# A nanobody against a Verrucomicrobiota transcriptional regulator

The target was a transcriptional regulator from Verrucomicrobiota, or possibly one domain of it.

Target sequence: MALTRDYKETVVARIQRDPKFARLFYAGAIEMLLEGDTAGGLSRLRDLVHAEITFKELARQTGLGEKTLHRMLHRKGNPTARNLGLIVKRIGEDLGITPRVEVGAAR

Starting nanobody, numbered sequentially along the chain: QVQLQESGGGLVQAGGSLRLSCAASGSISRFNMLDWDRQAPGKQRELVATITSGGMTAYADSVKGRFTISRDNAKNTVYLQMNSLKPEDTAVYYCNAYRIYWDGSSDDYWGQGTQVTVSS

Here is the predicted structure of the unmutated complex.
Amino acid sequence: MALTRDYKETVVARIQRDPKFARLFYAGAIEMLLEGDTAGGLSRLRDLVHAEITFKELARQTGLGEKTLHRMLHRKGNPTARNLGLIVKRIGEDLGITPRVEVGAAR
Amino acid sequence: QVQLQESGGGLVQAGGSLRLSCAASGSISRFNMLDWDRQAPGKQRELVATITSGGMTAYADSVKGRFTISRDNAKNTVYLQMNSLKPEDTAVYYCNAYRIYWDGSSDDYWGQGTQVTVSS
Repeated sequence: MALTRDYKETVVARIQRDPKFARLFYAGAIEMLLEGDTAGGLSRLRDLVHAEITFKELARQTGLGEKTLHRMLHRKGNPTARNLGLIVKRIGEDLGITPRVEVGAAR
Repeated sequence: QVQLQESGGGLVQAGGSLRLSCAASGSISRFNMLDWDRQAPGKQRELVATITSGGMTAYADSVKGRFTISRDNAKNTVYLQMNSLKPEDTAVYYCNAYRIYWDGSSDDYWGQGTQVTVSS
């Protein structure tokens, strides 16, 4: 089926066409990072950058190299807390929202 | 199919508080995201607050620090606590529930809205 690539590609396209899905995907990235699933969280942030900002524009805004940003958001990447915070903040600004996290008691 | 019904709107003086409720006809725990939006006369509908099934919340800059979204899954109800109300908050407030399915489709339910009027 000539649609195999198009059928499988769709996360970026879905983020672009559905603002509610985009917000949910953003929230999911943050939740993954807070739960220690770094690979999952970084992968979602990568998709959000592709869909909402572009790596070229993010590089311009942060002063970081485009290839460096790709490496940071690779599933095995290890961005600094500063750079991760900047990226998360920039995506939230593009979506027009500020996330709030409440810490609940375990147990 | 889920029905959403907002309540708690009304007339309030600037600086005052209101709590909006959104009652769902079914379980709200099934939704990935629950929102409050608002629409003032002559303006486009805008997001006010959102809460995910994981409990993360987010707010528009215009209401941050004054409004709090919450939910009670046992009562199938979403709340918007609105404090320090300003005349600019005057609008119809709408509840929204969003559910994504694993096949990529989604459901998007809206209430009919409740009027909030903030007098100077």

All structures were computed, and every gain, loss or preservation of binding was a prediction rather than a measurement.

## CDR3 and the CDR2 strand

The first round made the edit Asp108Trp in the nanobody's CDR3, where the aspartate lay against the target's Lys20 and formed a salt bridge with it. The edit was predicted to be severely damaging. The model could not place the variant reliably, but tryptophan plausibly failed by removing the lysine's charged partner and adding bulk.

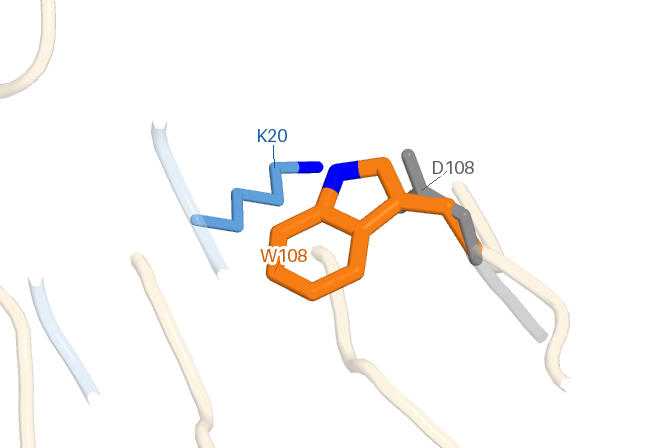
Asp108Trp overlaid on the earlier pose beside the target's Lys20, with the old side chain gray, the new one orange and target residues blue. Dashes in these pictures mark polar contacts in a single prediction; the description keeps to bonds found in a majority of the models.

Round two tested Ser105Thr, at a CDR3 residue whose backbone hydrogen-bonded to the target's Arg14. It was predicted to be tolerated, without benefit, and was not kept. Threonine made the same bond, which probably depended little on the side chain.

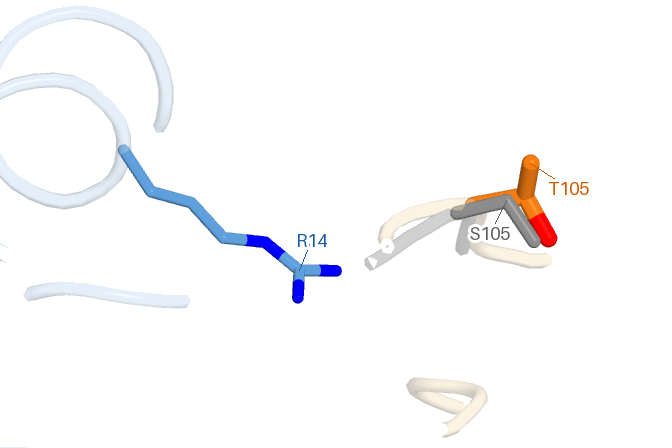
Ser105Thr with the target's Arg14.

Next came Ala58Ile + Ser105Thr, pairing that edit with one in CDR2, where Ala58 touched Ile97 of the target's strand. The variant ranked about level with the starting design, which remained the best design so far. Ile58 reached no target residue beyond Ile97, and Thr105 now only grazed Arg14. Contacts gained elsewhere, including a hydrogen bond from the binder's Thr50 to the target's Arg23, brought no net advantage.

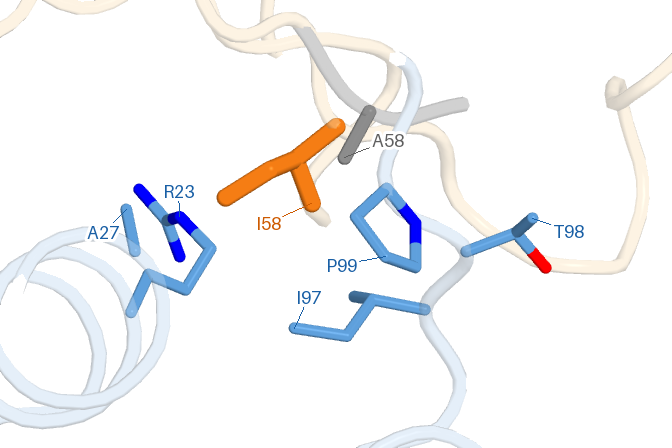
Ala58Ile among the target's Arg23, Ala27, Ile97, Thr98 and Pro99.

Round four returned to the binder's salt bridge with the target's Lys20, through Asp108Gln. This was expected to hurt badly, and no dependable complex emerged. Glutamine is polar and much smaller than tryptophan, so the two results together suggested a need for aspartate's negative charge, and perhaps its short reach.

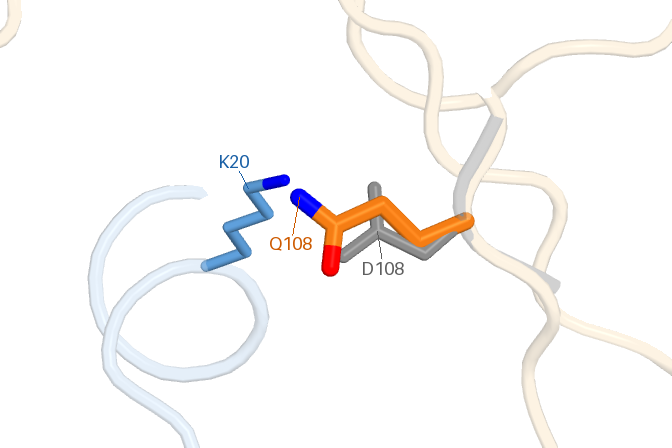
Asp108Gln overlaid on the earlier pose beside the target's Lys20.

Gly104Thr altered a CDR3 glycine whose backbone hydrogen-bonded to the target's Arg14. The variant ranked lower, and its pose was uncertain. Glycine can adopt backbone angles that are difficult for a β-branched residue, and the loop may have needed that freedom.

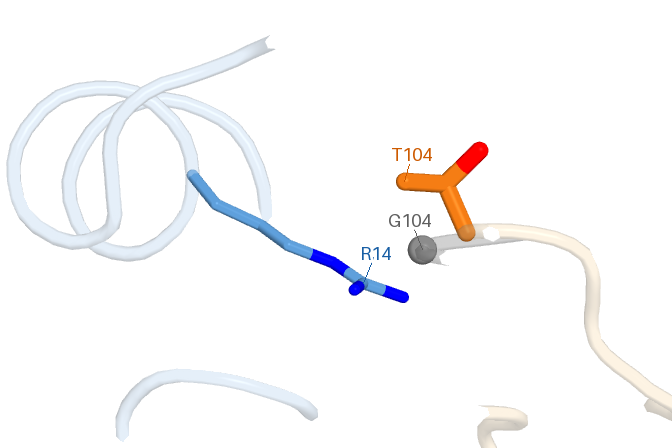
Gly104Thr near the target's Arg14.

Round six combined Thr57Ser + Ile100Ala. In CDR2, Thr57 paired backbone to backbone with the target's Arg100, while the binder's Ile100, in CDR3, rested against the target's Arg14 and Phe21. The pair was predicted to be advantageous and became the best design so far.

Ser57 preserved the backbone pairing, and Ala100 touched Phe21 alone. The binder's Gly104 lost its bond to Arg14, while its Met33 gained contact with the target's Leu24 and its Met56 with Glu31. Smaller side chains may have let the loops settle more closely, though neither edit was tested alone.

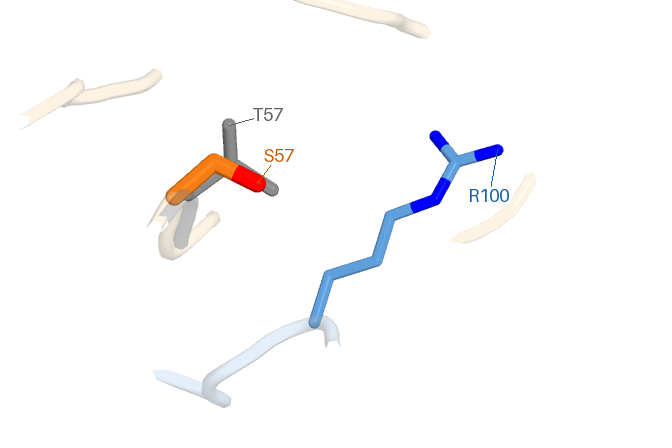
Thr57Ser alongside the target's Arg100.

## The loops along the target's helical face

Asp35Gly + Tyr98Leu changed two residues facing the same part of the target. Asp35, in CDR1, formed a salt bridge with the target's Arg23. Tyr98, in CDR3, hydrogen-bonded to the target's Asp18 and lay against Lys20 and Phe21. The variant ranked far lower and could not be positioned with confidence. It lacked both a carboxylate and a hydroxyl-bearing ring, and either loss could have been responsible.

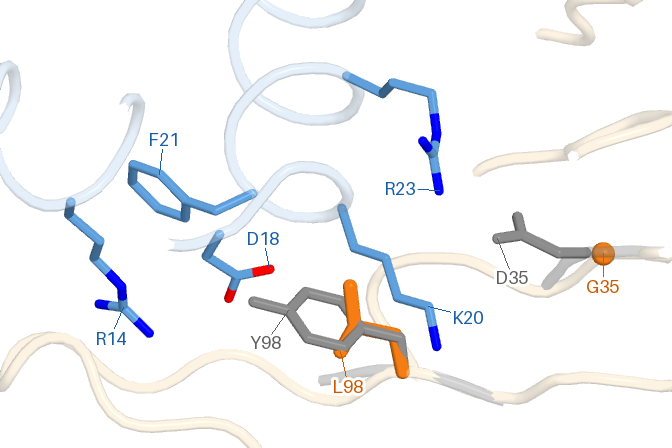
Asp35Gly + Tyr98Leu overlaid on the earlier pose near the target's Arg14, Asp18, Lys20, Phe21 and Arg23.

In round eight, Gly54Asn + Asp108Tyr replaced a CDR2 glycine that just brushed the target's Glu31 and the aspartate that still lay against the target's Lys20. Heavy damage was predicted, with no trustworthy pose. This fitted the earlier neutral replacements of Asp108, although Asn54 may also have contributed.

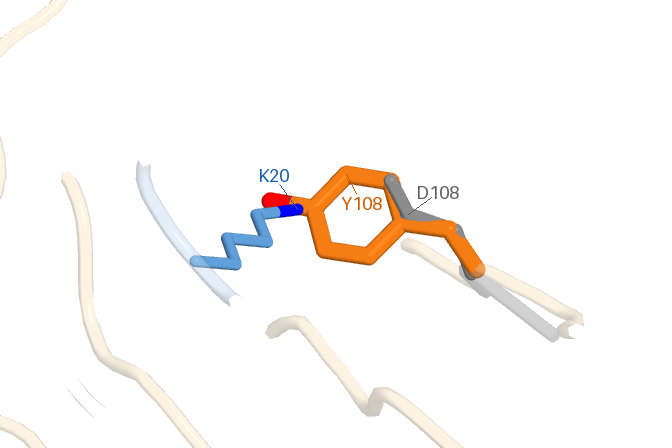
Asp108Tyr overlaid on the earlier pose beside the target's Lys20.

Ser57Thr + Gly104Met followed. The binder's Ser57 held the backbone pairing with the target's Arg100, and the backbone of its Gly104 now bonded to the target's Arg17. The combination was expected to hurt greatly, and its binding mode was unresolved. Threonine at 57 had been compatible with the starting complex, whereas replacing Gly104 had already hurt, so methionine was the likelier cause.

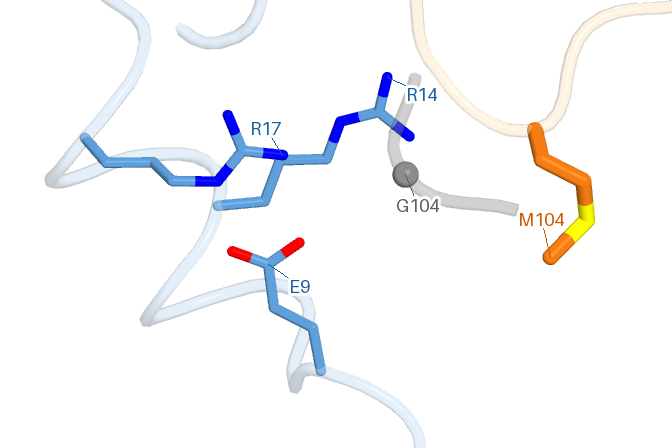
Gly104Met overlaid on the earlier pose near the target's Glu9, Arg14 and Arg17.

Round ten exchanged two methionines through Met33Gln + Met56Arg. Met33, in CDR1, lay along the target's Lys20, Arg23 and Leu24, and Met56, in CDR2, covered the target's Ala27, Ile30 and Glu31. The design ranked much lower and gave no reliable structure. Both sites offered largely nonpolar surface, counting the carbon stems of the charged residues, so polar replacements probably suited them poorly. Their separate effects were unknown.

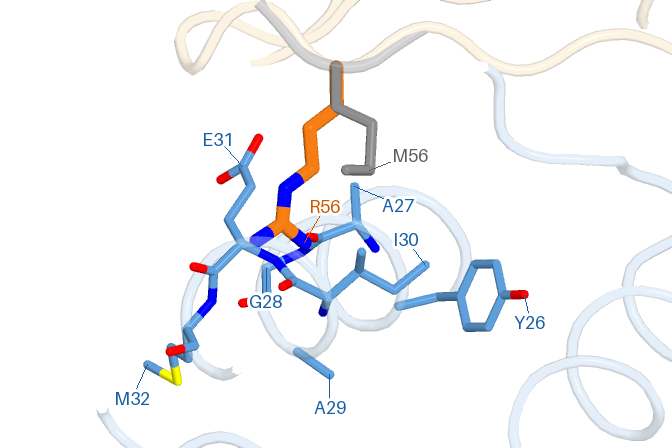
Met56Arg overlaid on the earlier pose against the target's helix, including Ala27, Ile30 and Glu31.

## The CDR2 turn and the target's charged residues

Gly55Leu + Met56Val changed adjacent CDR2 residues. Gly55 made only marginal contact with the target's Glu31, while Met56 spanned Ala27, Ile30 and Glu31. The pair was expected to help and was carried forward in the best design so far.

Val56 retained the methionine's partners. The backbone of Leu55 hydrogen-bonded to Glu31 and to the backbone of the target's Glu102, extending the pairing along the target's strand. Because these new bonds used the binder's main chain, the benefit plausibly came from a better-placed turn, to which either edit could have contributed.

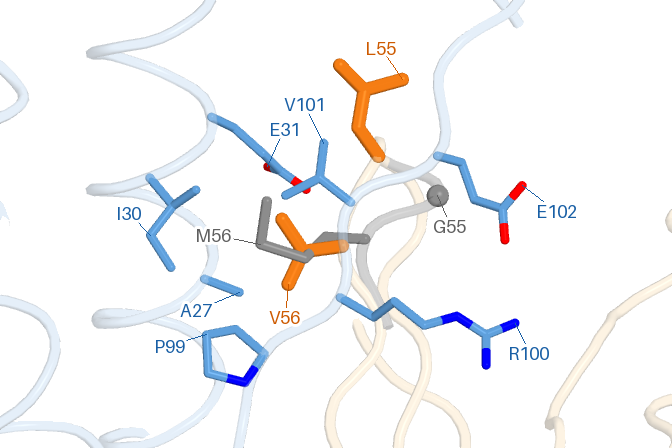
Gly55Leu + Met56Val with the target's Ala27, Ile30, Glu31 and Pro99 through Glu102.

Round twelve introduced Asp35Gln + Asp103Ile. The binder's Asp35 by then formed salt bridges with the target's Lys20 and Arg23, whereas Asp103, in CDR3, had no consistent partner. The result was predicted to be very damaging.

Gln35 still touched Lys20, but the salt bridges were gone, as was the hydrogen bond from the binder's Asn96 to that lysine. Ile103 only skimmed the target's Tyr7 and Arg14. Loss of charge pairing at 35 was the most natural explanation and agreed with round seven, though both rounds included a second edit.

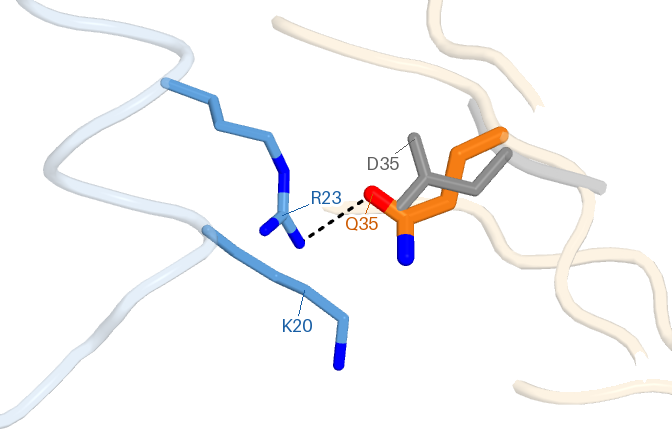
Asp35Gln facing the target's Lys20 and Arg23.

Leu55Tyr + Ser105Gly altered two binder residues that bonded through their backbones, Leu55 to the target's Glu31 and Glu102, and Ser105 to the target's Arg14. This variant ranked lower. Gly105 kept its bond, but Tyr55 lost those of the leucine and made only faint contact with the target's Arg100, Val101 and Glu102. The ring may have displaced the turn, although added flexibility at 105 could not be excluded.

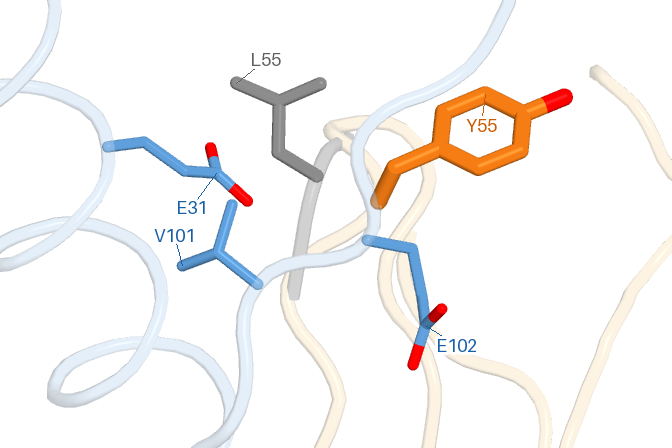
Leu55Tyr near the target's Glu31, Val101 and Glu102.

Ser105Ala then removed just the hydroxyl from the binder residue whose backbone held the target's Arg14. The prediction was essentially neutral, and serine stayed. Alanine preserved the bond, supporting the view that the main chain did the work here.

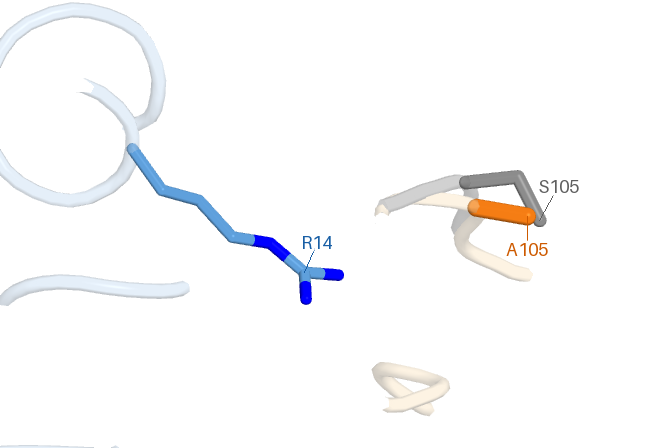
Ser105Ala with the target's Arg14.

## Side chains around the target's Arg23 and Leu24

Round fifteen tested Met33Trp, at the CDR1 residue lying across the target's Lys20, Arg23 and Leu24. It was expected to hurt severely, and the model found no convincing placement. A rigid double ring was probably too large for a space that flexible methionine could follow.

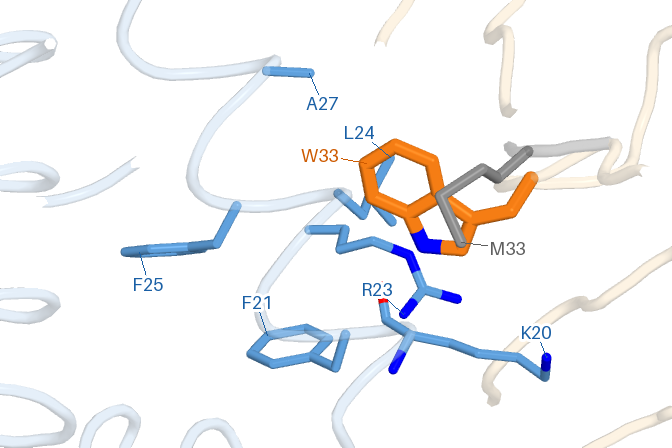
Met33Trp overlaid on the earlier pose near the target's Lys20, Phe21, Arg23 and Leu24.

Ala58Leu enlarged the CDR2 residue that touched only the target's Ile97. The variant ranked higher and became the best design so far.

Leu58 reached the target's Arg23 and Tyr26 in the helix as well as Ile97 and Pro99 in the strand. The target's Arg107 also came into contact with the binder's Ile51 and Arg71 and hydrogen-bonded to its Ser57. Leucine probably filled a recess between helix and strand. Isoleucine, which branches closer to the backbone, had not reached these extra partners in round three, although that design also differed elsewhere.

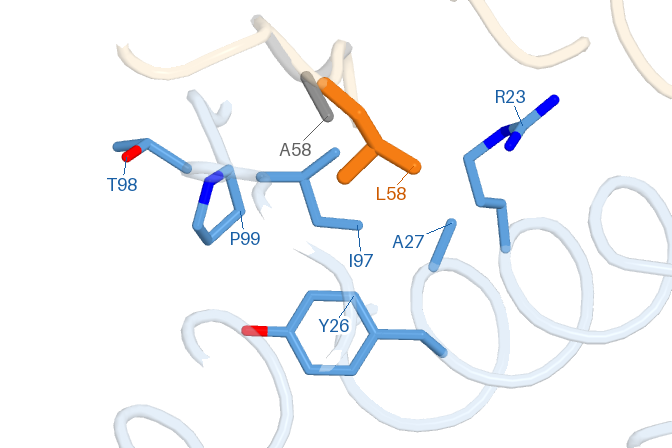
Ala58Leu among the target's Arg23, Tyr26, Ala27, Ile97, Thr98 and Pro99.

Round seventeen paired Met33Phe + Ala100Ile. The binder's Met33 contacted the target's Lys20, Arg23 and Leu24, and its Ala100 touched the target's Phe21. The pair was predicted to be damaging and was not kept. Ile100 added contact with Leu24, but Phe33 no longer met Arg23, and the binder's Asp108 lost contact with Lys20. Extra bulk at either position may have shifted the loops away from these basic residues.

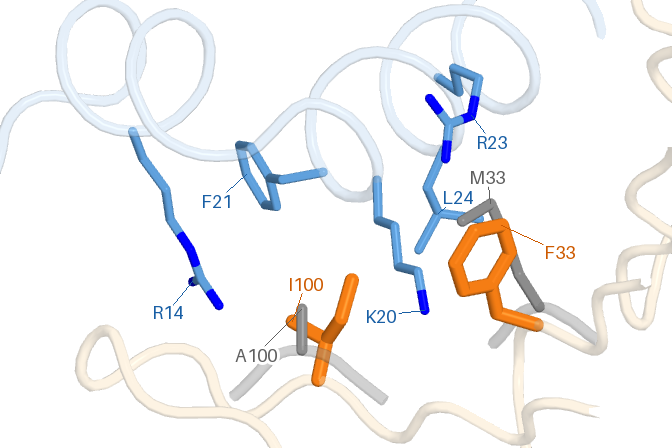
Met33Phe + Ala100Ile with the target's Arg14, Lys20, Phe21, Arg23 and Leu24.

## The interface as a whole

The best design overall came from round sixteen and carried Gly55Leu + Met56Val + Thr57Ser + Ala58Leu + Ile100Ala. It ranked far higher than the starting nanobody, and its interface was modelled with confidence.

Final sequence: QVQLQESGGGLVQAGGSLRLSCAASGSISRFNMLDWDRQAPGKQRELVATITSGLVSLYADSVKGRFTISRDNAKNTVYLQMNSLKPEDTAVYYCNAYRAYWDGSSDDYWGQGTQVTVSS

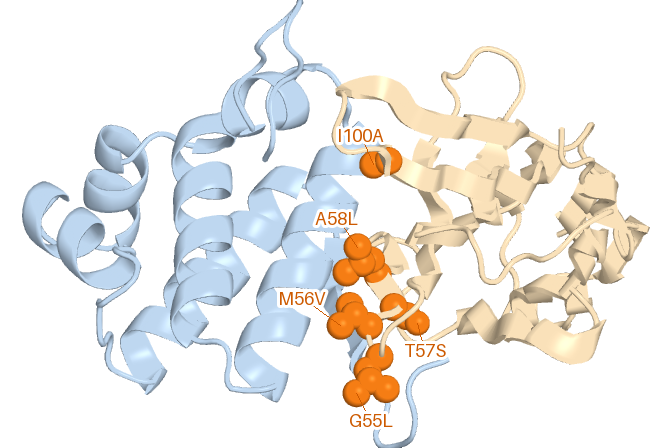
The final complex, with the target pale blue, the binder pale orange and side chains that differ from the start as orange spheres.

Against the target's Lys20 and Arg23, the predictions favored aspartates at binder positions 35 and 108. Every variant that removed either charge ranked far lower, with the cleanest evidence at 108. Nearby, they favored flexible methionine at 33 over an aromatic ring, and the retention of Tyr98 against the target's Asp18, Lys20 and Phe21, although 98 was never changed alone.

In CDR2, the favored arrangement paired the backbones of binder residues 55, 57 and 59 with the target's Glu102, Arg100 and Thr98. Medium-sized aliphatic side chains accompanied this pairing, with leucine at 55, valine at 56 against the helix, and leucine at 58 between helix and strand. Only the last was shown to help on its own. Tyrosine at 55 and arginine at 56 appeared only in lower-ranking pairs.

In CDR3, facing the target's Arg14, Arg17 and Phe21, the predictions favored glycine at binder position 104 and, less certainly, alanine at 100. Position 105 accepted serine, threonine or alanine. The changes to avoid were neutralizing the aspartates at 35 and 108, crowding position 33 and adding a side chain at 104.